The starting design is a 117-residue nanobody that sits against the β-strands of its target, Immunity protein 50 of a polymorphic toxin system from Kitasatospora. All structures and binding outcomes described here are computed rather than measured.

Target sequence: MAASDWTDHVAGTSELVRLFQGPPPLADLDLLGLLIDERPDSAVTLGFTTTHVPGAPESPAFEDGMNALEFFLVFSDIRGLEIAGWEHTGLRRYEISQVGAGSLNVSMTGDSSHISFSAGSCRVEGLRAYRAAVDSM

Starting nanobody sequence: QVQLQESGGGLVQPGGSLRLSCAASGSINIFSDMGWYRQAPGKQREPVAISLFRGGAEYAEPVKGRFTISRDNAQNKVYLQMNSLKPEDTAVYYCWLKDSVNDRESWGQGTQVTVSS

Co-folded model of the target and the binder:
């Protein structure tokens, strides 16, 4: 069973890959939100969080009760953005694939939601640990 | 760049109330925390109340139950309702914004709150 290899096409992933001991499985993370921003370039930013970080025990960032990780994928130079069925359904499938030099195709799909676009690049930003309330533990 | 403008400070008697307002303008995104810090003479700037972009608020222990932060995301404003004010609350209050995506902080110019008889 192969994990997603999306990190091969995204800049700034080394610490993230270390913390997850491989490519983070985006569909298993919680989506914090989606930001569409025209300045300075057309951009789409996805925010993710999770309390399941395999590398946390060996990381100084997870001391002092830190139990959650957040990070952002910032896609730049956006073209062809389509959003269909923006409902309460969570996104369950993420696809980020390279199409020639300097171009990415992005598709995100849930039960009744579909989001797609092309981007010139993508980068991890804002990676940090934080303390979240943990239910049922 | 984000610009922050505070208002609402002033002189008030112990036990009184003030409401601070902060208007944010510029390149603001939905992944930003907003809030208030304060600095009394001779002391380090300290957090007072923070409205988290993920939801909820955090308060410093000395102000819990007395201060309430609220946020108007449509207008990019944050408010601090300060009740039951004490002389120990005397400080310059600074509006603060943290852009979590770009890991950048922005600060207002500060507004003076003085609690005195």
């Amino acid at each position: 069973m192969a994990a997603s290899d999306w990190t091969d096409h995204v800049a700034g992933t080394s610490e993230l890959v270390r913390l997850f001991q491989g490519p983070p499985p985006l569909a298993d993370l919680d989506l914090l939100g989606l930001l569409i921003d025209e300045r300075p370039d057309s951009a789409v930013t996805l925010g993710f969080t999770t309390t399941h970080v395999p590398g946390a025990p060996e990381s100084p960032a997870f001391e002092d009760g830190m139990n959650a990780l957040e990070f952002f994928l910032v896609f730049s130079d956006i073209r062809g953005l389509e959003i269909a069925g923006w409902e309460h359904t969570g996104l369950r499938r993420y696809e980020i694939s390279q199409v020639g030099a300097g171009s990415l195709n992005v598709s995100m799909t849930g039960d009744s939601s579909h989001i797609s676009f092309s981007a010139g690049s993508c980068r991890v930003e804002g990676l940090r640990a934080y303390r979240a309330a943990v239910d049922s533990m | 760049q984000v610009q922050l403008q505070e208002s609402g400070g002033g002189l008030v008697q112990p036990g009184g109330s003030l409401r601070l307002s902060c208007a944010a303008s510029g390149s603001i995104n939905i992944f930003s925390d907003m809030g208030w810090y304060r600095q009394a003479p001779g002391k380090q700037r300290e957090p007072v109340a923070i409205s988290l972009f993920r939801g909820g608020a955090e308060y410093a222990e000395p102000v819990k139950g007395r201060f309430t932060i609220s946020r108007d995301n449509a207008q990019n404003k944050v408010y601090l309702q300060m009740n039951s004010l004490k002389p120990e609350d005397t400080a310059v209050y600074y509006c603060w914004l943290k852009d979590s995506v770009n890991d950048r902080e922005s600060w207002g110019q500060g507004t003076q709150v003085t609690v005195s008889s």

Residues are numbered sequentially along each chain, not by an antibody scheme. In the binder's CDR1, N29 and I30 rest on target L35, while F31 lies across target L32, G33, L35, T45, G47 and F72. In CDR2, F53 meets target L32, E70 and F72, and R54 touches target L32 and Y130 and forms a salt bridge with E70. In CDR3, S100 and V101 lean on target F72, and V101 also touches target T45 and makes a backbone hydrogen bond with G126. Binder R54 and K98 both lie near the positively charged target R128. Each trial alters the best design so far, called the parent.

Trial 1 makes N29->V + S100->R + V101->F, and predicted affinity decreases sharply. The parent's residues touch target L35, T45 and F72, but the variant has no reliable placement, so contacts cannot show which substitution is responsible.

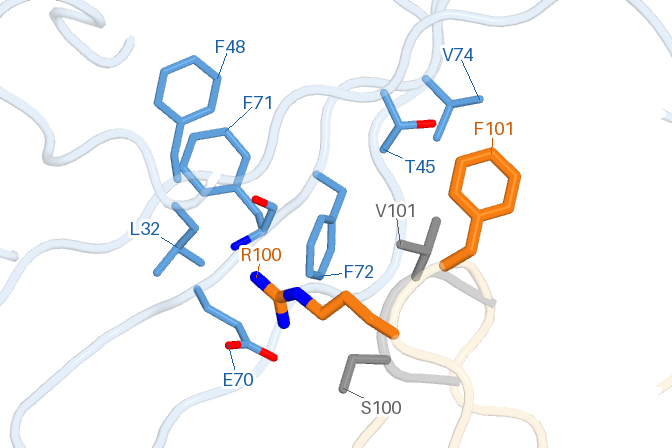
S100->R and V101->F laid onto the parent's pose near target T45, E70 and F72, with old side chains in gray, new ones in orange and target residues in blue. Dashes in these pictures mark polar contacts in a single prediction; the discussion ignores those that don't recur across predictions.

Trial 2, F53->H + S100->I + V101->Y, gives a far poorer predicted binder. All three original residues contact target F72, so that patch changes from several sides at once. No dependable pose emerges, and the effects cannot be separated.

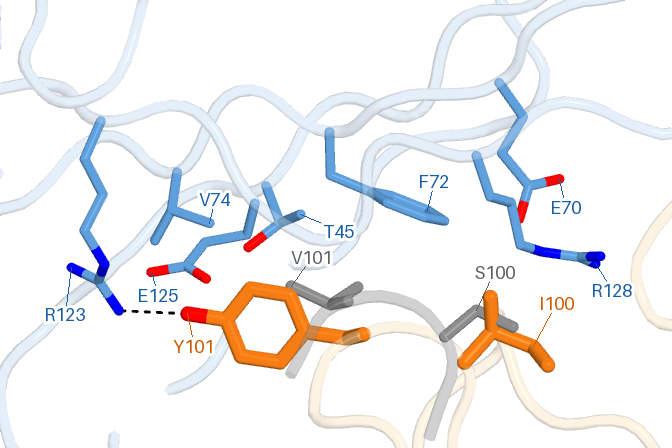
V101->Y and S100->I with target T45, E70, F72 and R128.

In trial 3, F31->W greatly reduces predicted binding. The phenylalanine lies over target G33 and G47, where the absence of side chains leaves room for a ring among L32, L35 and F72. The larger indole may not fit this hollow, although the variant's pose is too uncertain to confirm that.

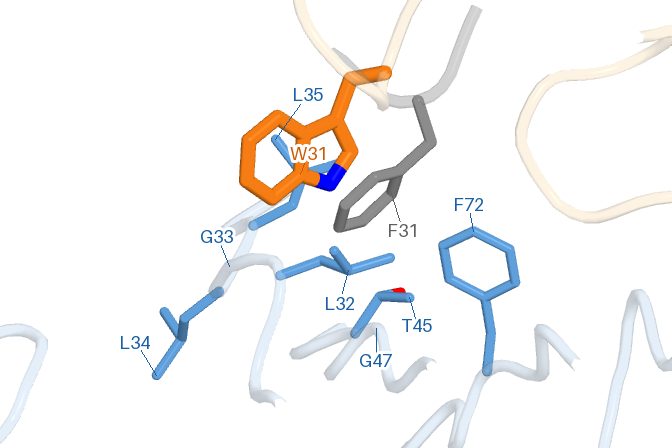
F31->W among target L32, G33, L35, G47 and F72.

Trial 4 tests V101->F alone, and the variant is expected to be a much weaker binder. Valine fits against target T45 and F72 while its backbone pairs with G126, whereas the variant cannot be placed with confidence. A compact, β-branched residue probably suits this strand-like pairing, and the aromatic rings at 101 could account for the losses in trials 1 and 2.

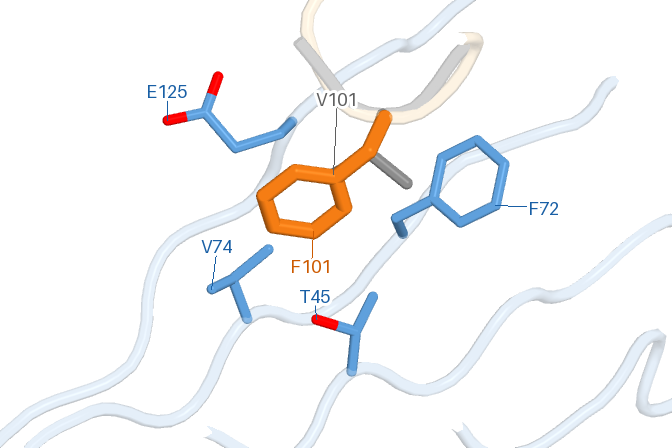
V101->F laid onto the parent's pose beside target T45, F72, V74 and E125.

With F31->H in trial 5, predicted affinity falls steeply, and no credible pose remains. Histidine keeps a flat ring but is smaller and more polar, which suggests that the hollow between target L32, L35 and F72 needs hydrophobic surface as well as aromatic shape.

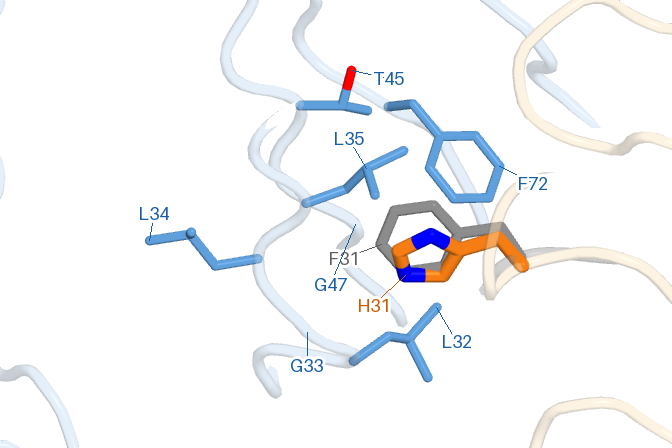
F31->H laid onto the parent's pose among target L32, G33, L35, G47 and F72.

Trial 6 introduces D103->G, and predicted binding is improved. Neither residue contacts the target steadily, so direct contacts do not explain the gain. Elsewhere, binder K98 is no longer close to target R128, and binder R54 leaves target L32. Glycine may let CDR3 relax away from a repulsive charge. This variant becomes the parent.

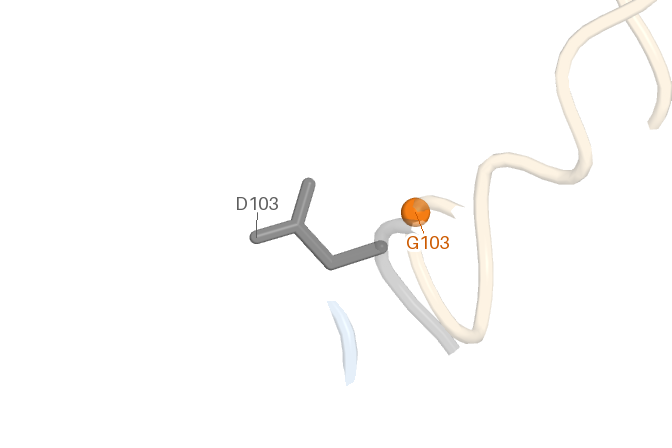
D103->G in the binder, with no target residue near enough to be drawn.

Trial 7 combines K98->D + D99->N + S100->H, and predicted affinity increases. Where lysine had no steady contact, D98 forms a salt bridge with target R128, which N99 also grazes. Serine 100 touched only target F72, but histidine lies against E70, F72 and R128 and hydrogen bonds to both charged residues. Binder F53 gives up target E70 and F72, while binder R54 regains L32 and is no longer near R128. The gain plausibly comes from giving R128 complementary partners, though this trial cannot divide the credit. All three substitutions are carried forward into the new parent.

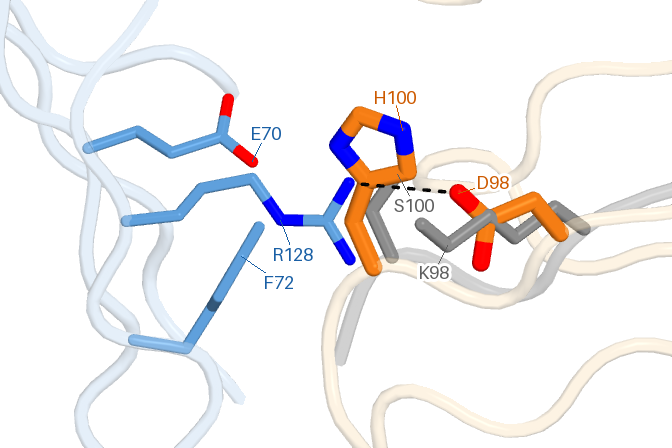
S100->H and K98->D with target E70, F72 and R128.

Trial 8, F53->W + R54->E + D98->S, yields a poorer predicted binder. W53 reaches beyond target L32 to G47, T49 and F72 and hydrogen bonds to E70, while binder F31 loses L32. E54 pairs with target R128 but leaves Y130 and faces the like charge of E70, and S98 loses the aspartate's salt bridge. The added packing apparently fails to offset the disturbed charge pairs.

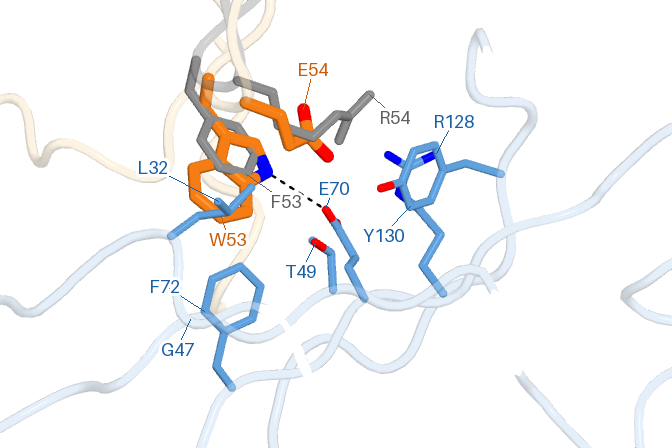
F53->W and R54->E with target L32, T49, E70, R128 and Y130.

In trial 9, N29->V + H100->R + V101->F strongly reduces predicted binding. The variant gives up the histidine that links target E70 and R128, and it has no trustworthy pose. V101->F was already damaging alone, so little can be concluded about the other two substitutions.

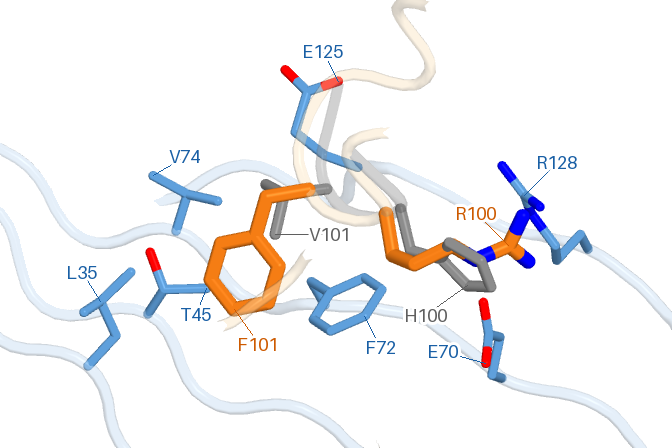
V101->F and H100->R laid onto the parent's pose near target T45, E70, F72 and R128.

Trial 10 makes F31->R + R54->F + G103->A, and a far weaker binder is expected. The new contacts are uncertain. Placing a charge in the hydrophobic site of binder F31 and removing the salt bridge from binder R54 to target E70 are both plausible causes.

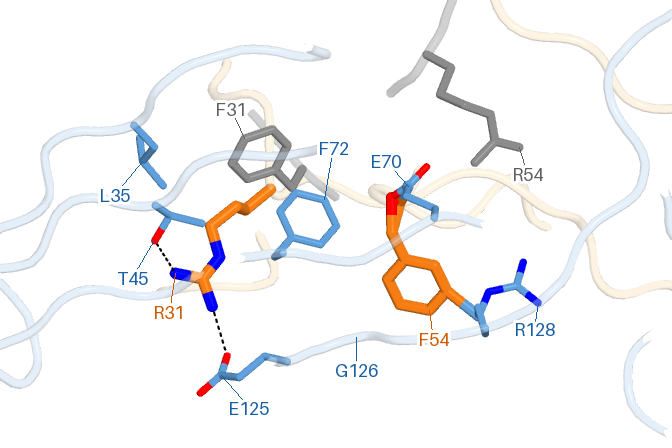
F31->R and R54->F with target L35, T45, E70, F72 and R128.

After I28->V in trial 11, predicted binding is essentially unchanged. This CDR1 position has no persistent target contact with either side chain, which is consistent with the lost methyl group mattering little. The parent is retained.

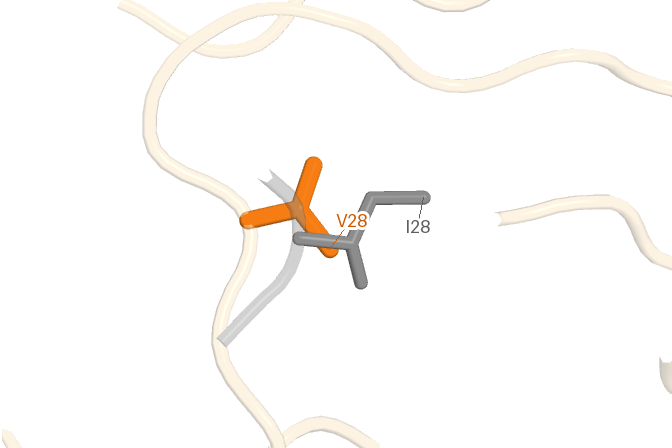
I28->V in the binder, with no target residue within drawing range.

Trial 12 applies I30->V + F31->L + G103->P, and predicted affinity drops markedly. The substitutions shorten a side chain resting on target L35, remove the ring over target G33 and G47, and stiffen CDR3 where it brushes target R128. Any of these could contribute, and there is no reliable pose to distinguish them.

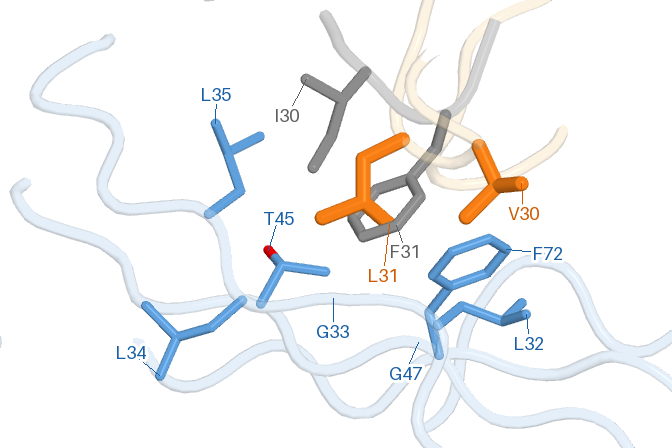
F31->L and I30->V with target L32, G33, L35, G47 and F72.

Trial 13, D98->K + H100->S + V101->P, produces a much poorer predicted binder with no settled placement. The two reversions remove the main partners of target R128. Proline also lacks an amide hydrogen and may disrupt the backbone pairing with target G126, which could explain why this variant loses its pose when earlier designs with K98 and S100 kept theirs.

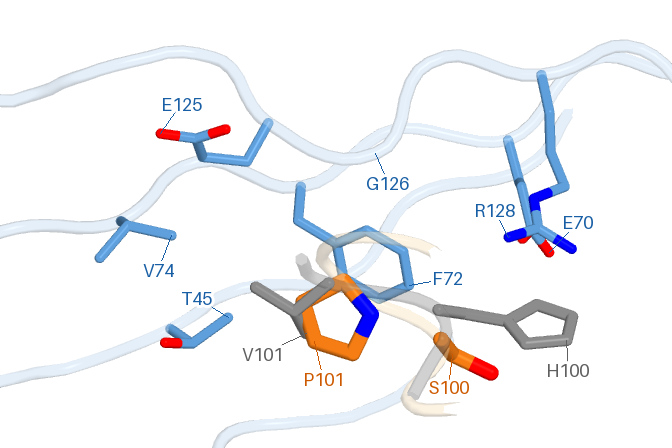
H100->S and V101->P laid onto the parent's pose near target E70, F72, G126 and R128.

With F31->I + R54->I + D98->Y in trial 14, predicted binding is severely reduced. The binder loses its CDR1 ring together with the charges that pair with target E70 and R128. The resulting complex is too uncertain to show which loss matters most.

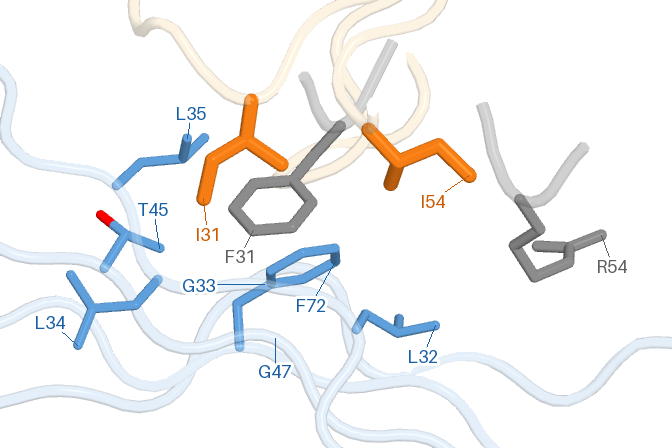
F31->I and R54->I with target L32, G33, L35, G47 and F72.

Trial 15 makes the single reversion H100->S, and predicted affinity decreases greatly. Serine still touches target F72 but loses the hydrogen bonds and packing with E70 and R128. The pose shifts, and binder R54 comes away from target L32. Because D98 and N99 remain, this isolates the histidine as important to the parent, probably because its ring can both pack and hydrogen bond.

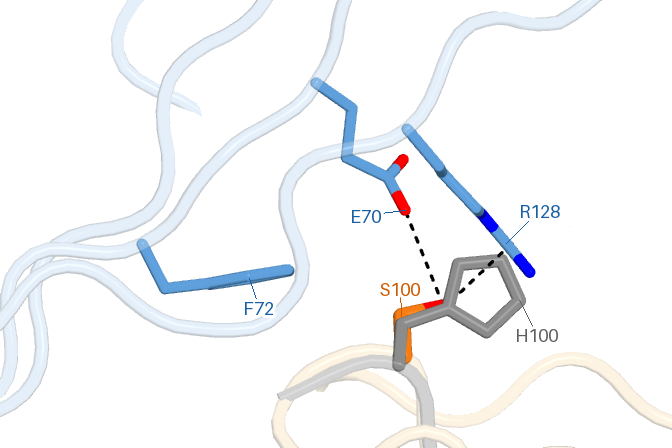
H100->S beside target E70, F72 and R128.

In trial 16, R54->K leaves predicted binding about the same. Lysine keeps the contacts with target L32 and Y130 and the salt bridge with E70, suggesting that a long, positively charged side chain is sufficient here. The parent keeps its arginine.

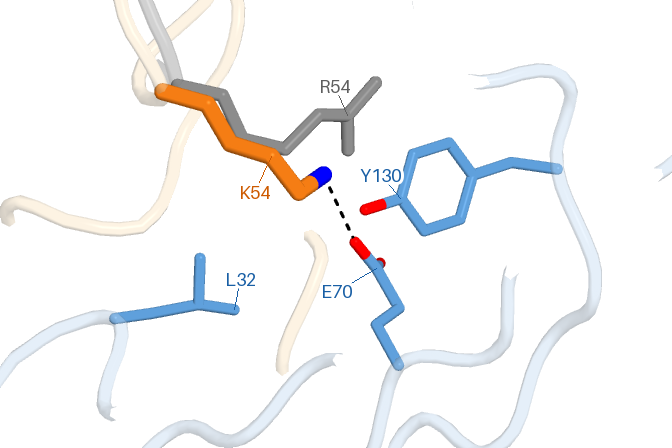
R54->K beside target L32, E70 and Y130.

Trial 17 combines F53->L + D98->E + G103->N, with no appreciable change in predicted affinity. Leucine still meets target L32, glutamate preserves the salt bridge with target R128, and asparagine hydrogen bonds to that arginine, which glycine only skimmed. The essential chemistry seems conserved, although small gains and losses could cancel. The parent stays in place.

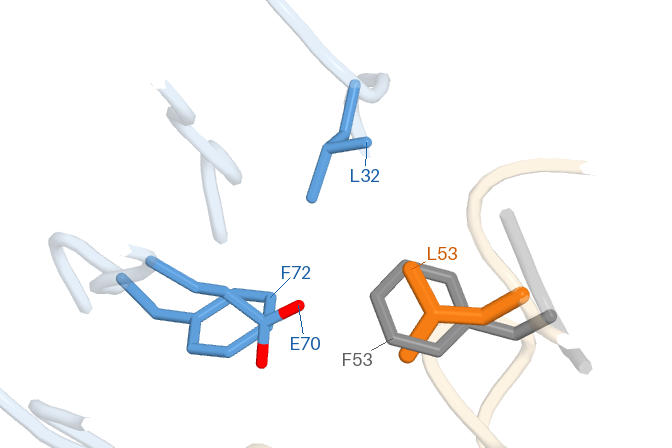
F53->L beside target L32, E70 and F72.

Trial 18 tests V101->R, and the variant is expected to be a far weaker binder. Arginine retains the contacts with target T45, F72 and G126, adds a hydrogen bond to T45 and reaches V74, so the contacts do not explain the loss. Confining a long, charged side chain at a site suited to valine may carry a cost of its own.

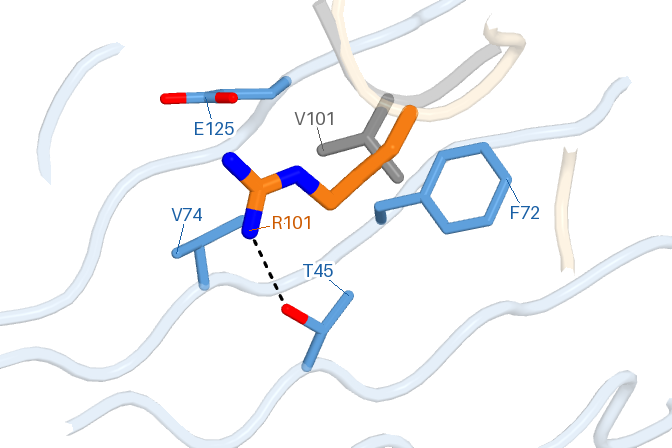
V101->R beside target T45, F72, V74 and E125.

The best design overall is that of trial 7, which carries K98->D + D99->N + S100->H + D103->G. It is a far better predicted binder than the starting design, and its interface is modelled with moderate confidence.

Final nanobody sequence: QVQLQESGGGLVQPGGSLRLSCAASGSINIFSDMGWYRQAPGKQREPVAISLFRGGAEYAEPVKGRFTISRDNAQNKVYLQMNSLKPEDTAVYYCWLDNHVNGRESWGQGTQVTVSS

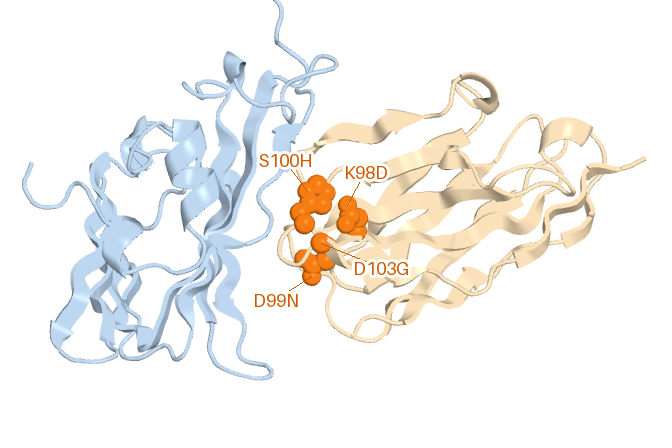
The whole final complex, with the target in pale blue, the binder in pale orange and the side chains that differ from the start as orange spheres.

The predictions favor a binder that covers the hydrophobic patch around target L32, L35 and F72 while satisfying the neighboring E70 and R128. Binder positions 31, 100 and 101 carry this interface. Position 31 prefers phenylalanine over the target's glycines, 100 prefers a histidine that links E70 and R128, and 101 prefers a compact valine whose backbone pairs with G126. Around this core, the best predicted binders keep arginine or lysine at 54 and an acidic residue at 98. Glycine is favored over aspartate at 103, while valine at 28 is tolerated, as are leucine at 53 and asparagine at 103 in the combination tested. The changes to avoid are replacing F31, even with tryptophan or histidine, shrinking H100 to serine, placing a large side chain at 101 and, less certainly, removing the charge pairs at 54 and 98.